Researcher: The target is a stretch of dynein heavy chain from Saccharomyces cerevisiae: GSHMKSIQDCEPTILEAQRGVKNIKKQQLTEIRSMVNPPSGVKIVMEAVCAILGYQFSNWRDIQQFIRKDDFIHNIVHYDTTLHMKPQIRKYMEEEFLSDPNFTYETINRASKACGPLYQWVNAQINFSKCLENVDPLRQE

The starting nanobody is: DVQLVESGGGLVQPGGSLRLSCAASESISNFLYSAWYRQGPGEQRELVAVILNNGGTDYADSVKGRFTISRDNAKNMVYLLMSNLRPEDTAVYYCNRDAPPPWGQGTQVTVSS

Numbering runs sequentially along each chain, with no antibody scheme. How does the binder sit?

Modeller: Its CDR1 lies along the target's 54–57 loop, with Leu32 nestled against target Ala51, Tyr55, Gln56 and Tyr92. CDR2 reaches target Gln56 and Gln88, while CDR3 meets target Leu53, Asn75 and His84. All structures and binding outcomes here are computed estimates, with nothing measured.

Researcher: Does the design with phenylalanine in place of Tyr33 and tyrosine in place of Arg97 lose affinity?

Modeller: No, it gains predicted affinity and becomes the incumbent. Phe33 gives up a hydrogen bond to the backbone of target Ile52 and rests against target Lys86 and Ile89. Tyr97 only grazes target Gly54, where arginine bonded to the backbone. Losing hydrogen bonds doesn't explain a gain, and neither change can be credited alone.

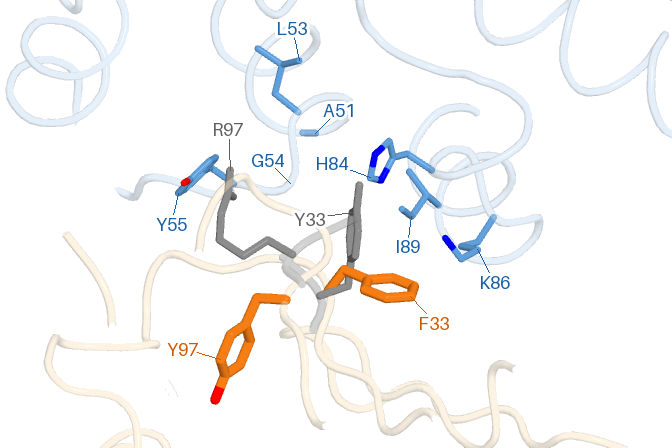
Phe33 and Tyr97 near target Gly54, Lys86 and Ile89, with old side chains gray, new ones orange and target residues blue. These views use one predicted model apiece and draw its polar contacts as dashes; some don't hold up in repeat predictions, and the text doesn't count them.

Researcher: Rate glycine in place of Leu32, with tyrosine in place of Phe33, as positive, negative or null.

Modeller: Strongly negative, by prediction. The binder no longer settles into a reliable pose. Glycine removes the side chain bridging the target's loop and Tyr92, and makes the backbone more flexible. That is the likelier cause, since the starting design docks with Tyr33.

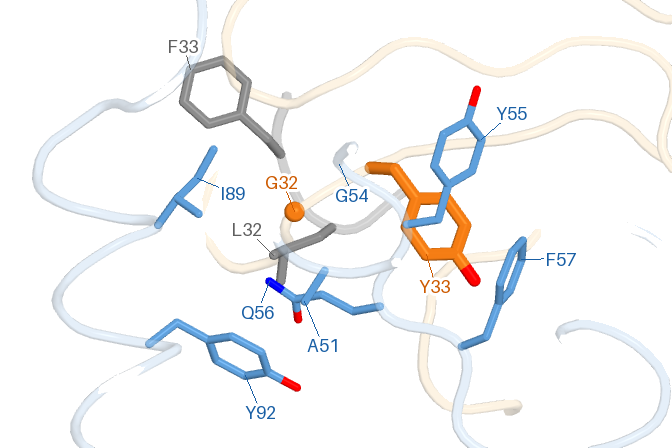
Glycine at 32 and tyrosine at 33, with target Ala51, Tyr55 and Tyr92.

Researcher: Is binding better with phenylalanine in place of Leu52 and leucine in place of Asn53?

Modeller: No, it's predicted to be far worse. Phe52 reaches target Ile89 as well as Gln88, but the binder's Leu53 cannot make asparagine's hydrogen bond to target Gln56. Losing that polar pairing may outweigh the added contacts.

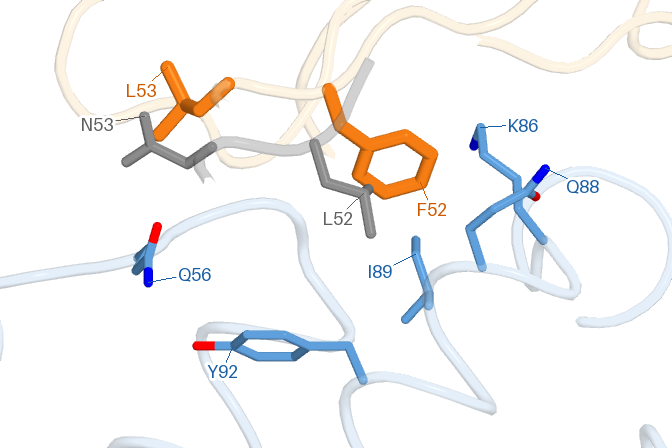
Phenylalanine at 52 and leucine at 53, near target Gln56, Gln88 and Ile89.

Researcher: Would tyrosine in place of Phe31 and valine in place of Ala99 hurt binding?

Modeller: No, they're predicted to help, and both carry forward. Tyr31 leans on target Tyr55 as phenylalanine did. Where alanine hardly reached target Leu53, Val99 fits against Leu53, Tyr79 and His84 and forms a backbone hydrogen bond with Leu53. Binder Asp58 also gains contacts. Filling that largely hydrophobic hollow plausibly contributes.

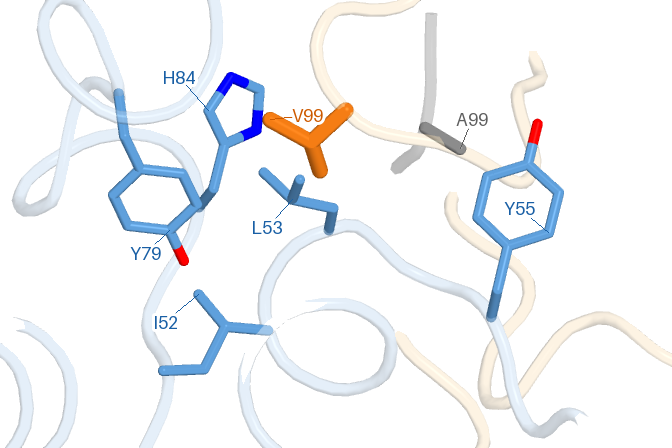
Valine in place of Ala99 among target Leu53, Tyr79 and His84.

Researcher: If I introduce phenylalanine in place of Asp58 and serine in place of Tyr97, does binding go down?

Modeller: Yes, predicted binding drops sharply. Phe58 still touches target Lys86 and Gln88, but loses Pro87 and the hydrogen bond to Gln88's backbone. A carboxylate probably suits this lysine's neighborhood better than a ring. Position 97 stays marginal to the interface.

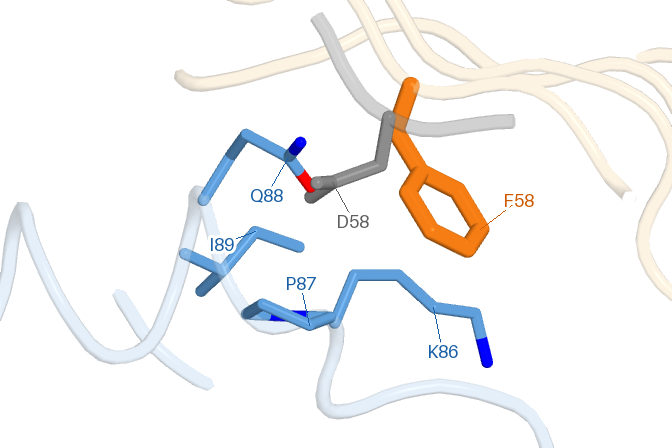
Phenylalanine in place of Asp58 beside target Lys86, Pro87 and Gln88.

Researcher: Does the design with tryptophan in place of Phe33 and isoleucine in place of Thr57 lose affinity?

Modeller: Yes, the predicted loss is large. Trp33 keeps target Ile89 but leaves Gly54, and binder Tyr37 and Asp58 shed contacts too. Ile57 has no lasting contact, where threonine only brushed target Gln88. The larger ring may wedge the surfaces apart.

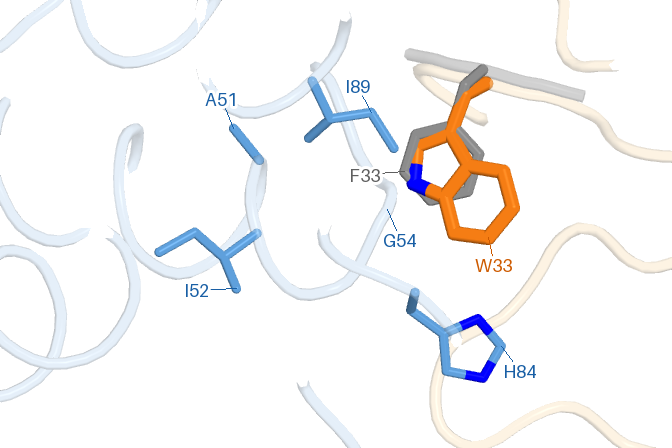
Tryptophan in place of Phe33 near target Gly54 and Ile89.

Researcher: How would you rate tryptophan in place of Val50 with asparagine in place of Val99?

Modeller: Negative, most likely, and the modelled pose shifts. Trp50 meets target Gln88, whereas valine skimmed Lys86 and Ile89. Polar Asn99 loses both the snug fit and the backbone bond to target Leu53. Either change could be moving the binder.

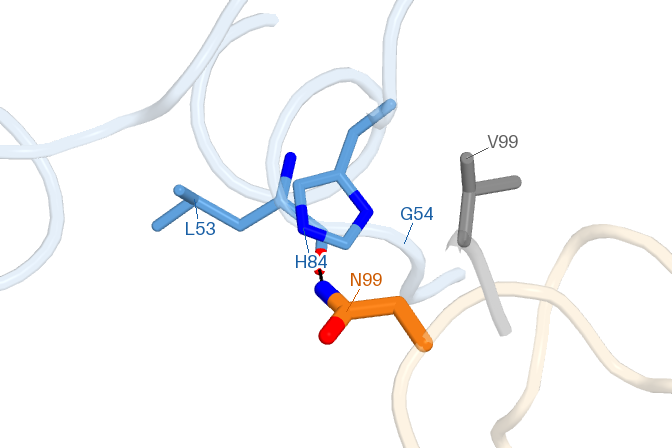
Asparagine in place of Val99 near target Leu53 and His84, with the old binder overlaid on the new pose.

Researcher: Is binding better with threonine in place of Tyr31 and tyrosine in place of Leu52?

Modeller: No, the prediction is much worse. Thr31 still touches target Tyr55, though with less surface to offer. Tyr52 trades target Tyr92 for Lys86, while binder Asp58 loses Lys86 and Pro87. The ring may be crowding its neighbor.

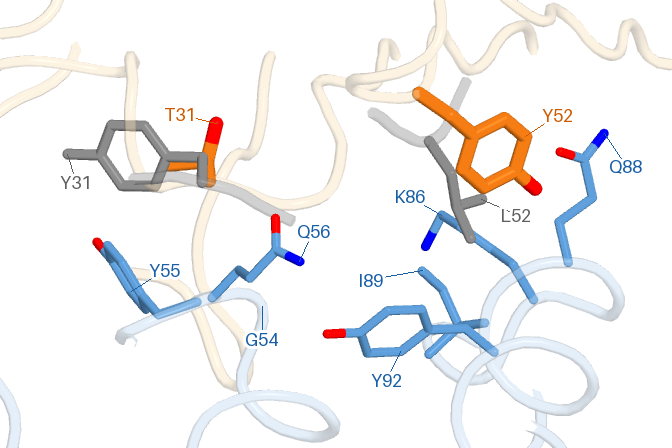
Threonine at 31 and tyrosine at 52, with target Tyr55, Lys86, Gln88 and Tyr92.

Researcher: Would valine in place of Asp98 and glutamine in place of Val99 hurt?

Modeller: Yes, they're predicted to hurt. Val98 stays against target Tyr55 but cannot keep aspartate's hydrogen bond. Gln99 retains valine's contacts and even bonds to target His84, yet binder Asp58 loses much of its hold. The longer side chain may disturb the overall seating.

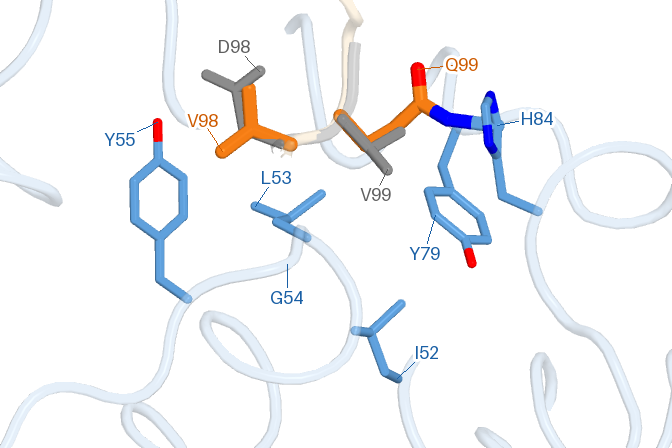
Valine at 98 and glutamine at 99, near target Leu53, Tyr55 and His84.

Researcher: If I introduce alanine in place of Gly56 and isoleucine in place of Thr57, does binding go down?

Modeller: No, it's predicted to go up, and both changes join the incumbent. Ala56 rests on target Gln88, which glycine only grazed, while position 57 remains peripheral. The methyl may fill a gap or steady CDR2. Tolerating Ile57 here also points to tryptophan as the trouble in their earlier pairing.

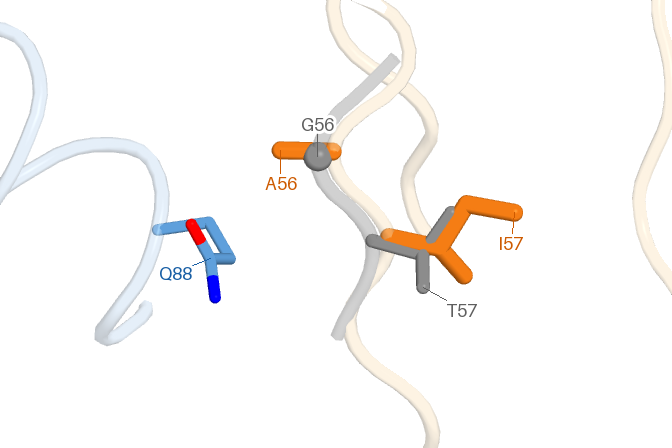
Alanine at 56 and isoleucine at 57 beside target Gln88.

Researcher: Does the design with isoleucine in place of Phe33 and phenylalanine in place of Leu52 lose affinity?

Modeller: Yes, it loses predicted affinity. Ile33 keeps target Ile89 but not Gly54, while Phe52 has the same partners as leucine. The pose shifts, and binder Tyr37 leaves target Leu83 and His84. A flat ring at 33 may help seat the framework.

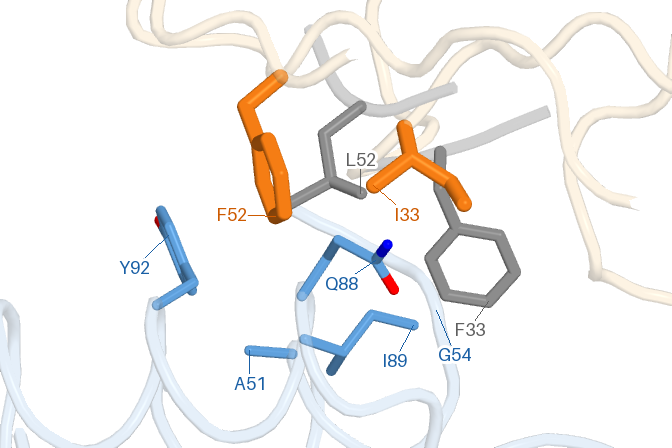
Isoleucine at 33 and phenylalanine at 52, near target Gly54, Ile89 and Tyr92.

Researcher: Rate serine in place of Tyr31 with leucine in place of Asp98.

Modeller: Strongly negative in the prediction. Ser31 loses contact with target Tyr55, and Leu98 touches that tyrosine without hydrogen bonding to it. Loosening the hold on one ring from two directions probably explains the drop.

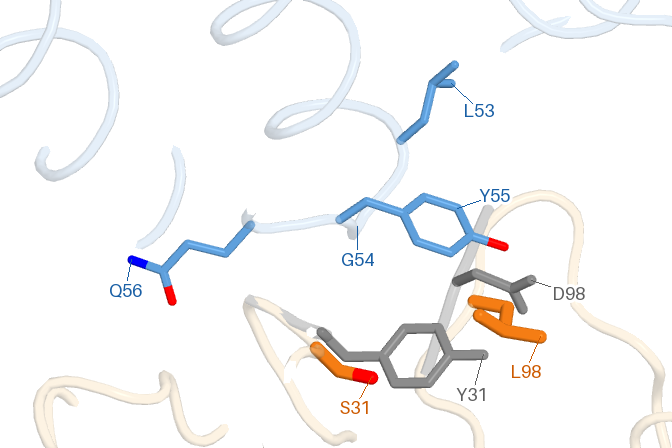
Serine at 31 and leucine at 98 around target Tyr55.

Researcher: Is binding better with leucine in place of Tyr31 and arginine in place of Asp58?

Modeller: No, it's expected to be far worse. Leu31 keeps target Tyr55, but Arg58 abandons target Lys86, Pro87 and Gln88 for a salt bridge with Glu141 at the chain's end. Repulsion from Lys86 may contribute, and the new bridge doesn't rescue the design.

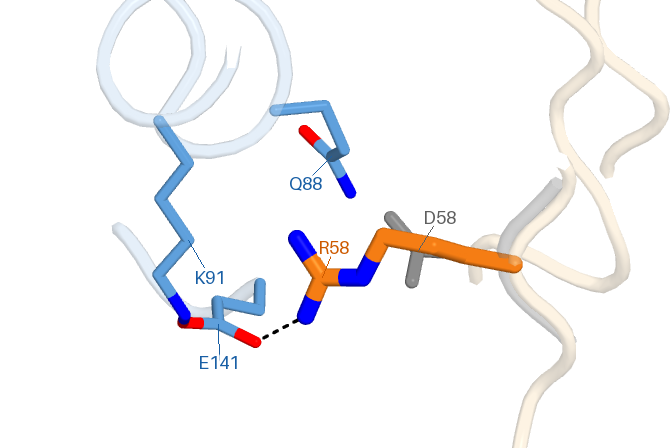
Arginine in place of Asp58 with target Gln88 and Glu141, the old binder overlaid on the new pose.

Researcher: Would isoleucine in place of Leu52 and valine in place of Tyr97 hurt?

Modeller: No real effect is predicted, so the incumbent stays. Ile52 loses target Tyr92 but keeps Gln88 and Ile89, suggesting that a similarly sized aliphatic side chain suffices. Val97, like tyrosine, only brushes target Gly54.

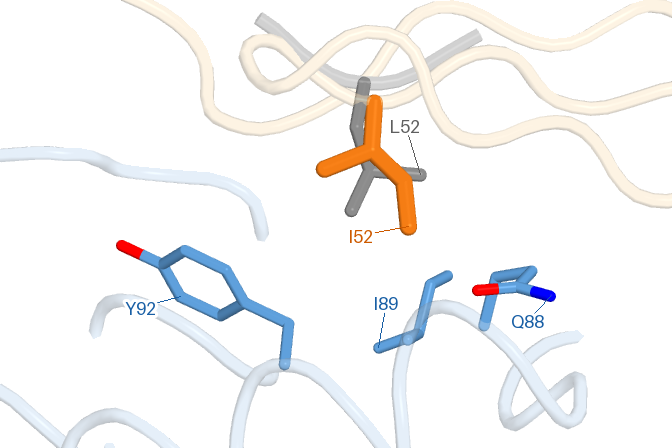
Isoleucine in place of Leu52 near target Gln88, Ile89 and Tyr92.

Researcher: If I introduce tyrosine in place of Phe33 and valine in place of Pro100, does binding go down?

Modeller: Yes, predicted binding drops. Tyr33 still meets target Gly54 and Ile89, and Val100 still meets target Asn75, so their contacts don't explain it. Binder Pro101 does leave target His84. Burying a hydroxyl or losing proline's rigidity could be responsible.

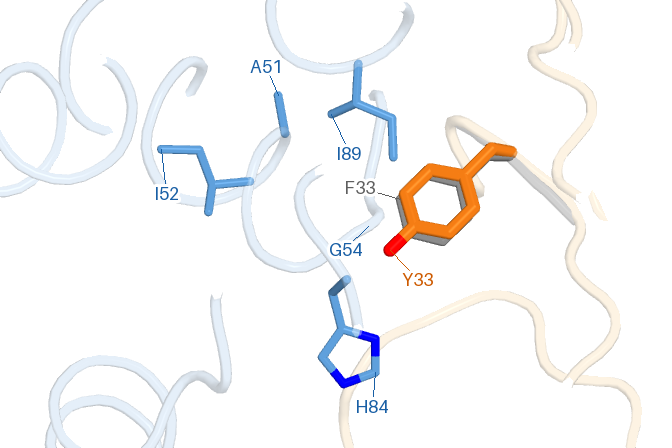
Tyrosine in place of Phe33 near target Gly54 and Ile89.

Researcher: Does the design with glutamine in place of Asn30 and leucine in place of Val99 lose affinity?

Modeller: Yes, a loss is predicted. Gln30 preserves the backbone bond to target Gln56 and the contact with Phe57. Leu99 leaves the hollow for target Tyr55, and binder Asp98 loses its hydrogen bond there. Shape seems to matter at 99 as well as hydrophobicity.

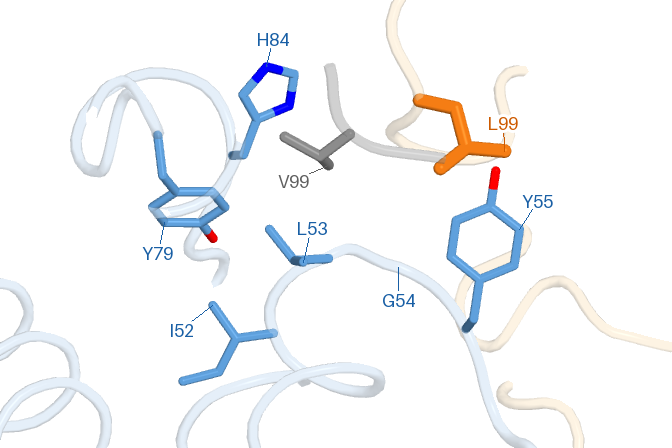
Leucine in place of Val99 near target Leu53, Tyr55, Tyr79 and His84.

Researcher: How would you rate lysine in place of Val50 with serine in place of Asp98?

Modeller: Null, by prediction, so neither carries forward. Lys50 leaves target Lys86, touches Ile89 and bonds to His84's backbone. Ser98 stays against target Tyr55 without aspartate's hydrogen bond. Either that bond is dispensable or lysine compensates.

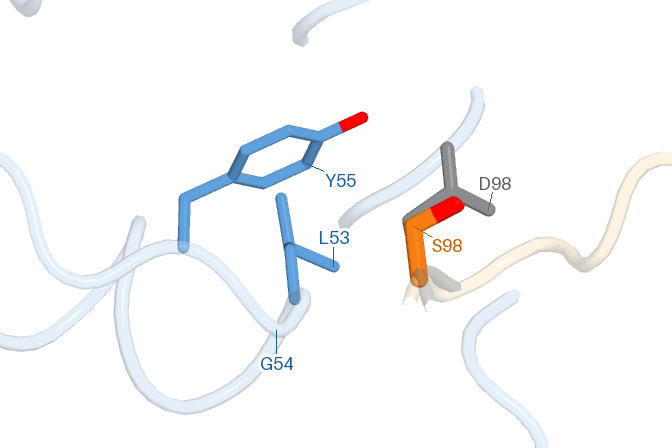
Serine in place of Asp98 beside target Gly54 and Tyr55.

Researcher: Which design is best overall?

Modeller: The incumbent, which adds Tyr31, Phe33, Ala56, Ile57, Tyr97 and Val99 to the start. Its modelled interface is confident, and its predicted binding is far better than the starting design's.

Its sequence is: DVQLVESGGGLVQPGGSLRLSCAASESISNYLFSAWYRQGPGEQRELVAVILNNGAIDYADSVKGRFTISRDNAKNMVYLLMSNLRPEDTAVYYCNYDVPPPWGQGTQVTVSS

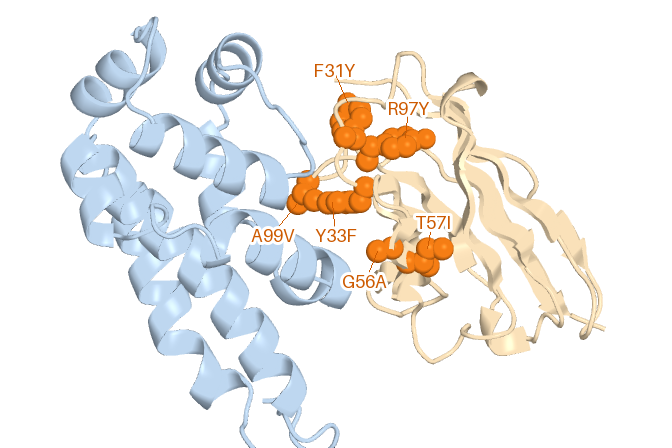
The final complex, with the target pale blue, the binder pale orange and the changed side chains as orange spheres.

Researcher: What does this target want from a binder?

Modeller: Because the changes come in pairs, individual preferences are inferences. The predictions favor a hydrophobic core with polar edges. At the center, that means Leu32 against target Ala51 and Tyr92, Phe33 over target Gly54 and Ile89, and compact Val99 among target Leu53, Tyr79 and His84. Target Tyr55 suits an aromatic at binder position 31 and a small polar residue at 98. In CDR2, the predictions favor leucine or isoleucine at 52, Asn53 bonding to target Gln56, Ala56 against target Gln88, and Asp58 beside target Lys86. Framework Tyr37 supports the interface at target Leu83 and His84, while position 97 makes little contact.

They disfavor glycine at 32, a larger ring at 33, aromatics at 52, longer or polar side chains at 99, and a ring or positive charge at 58.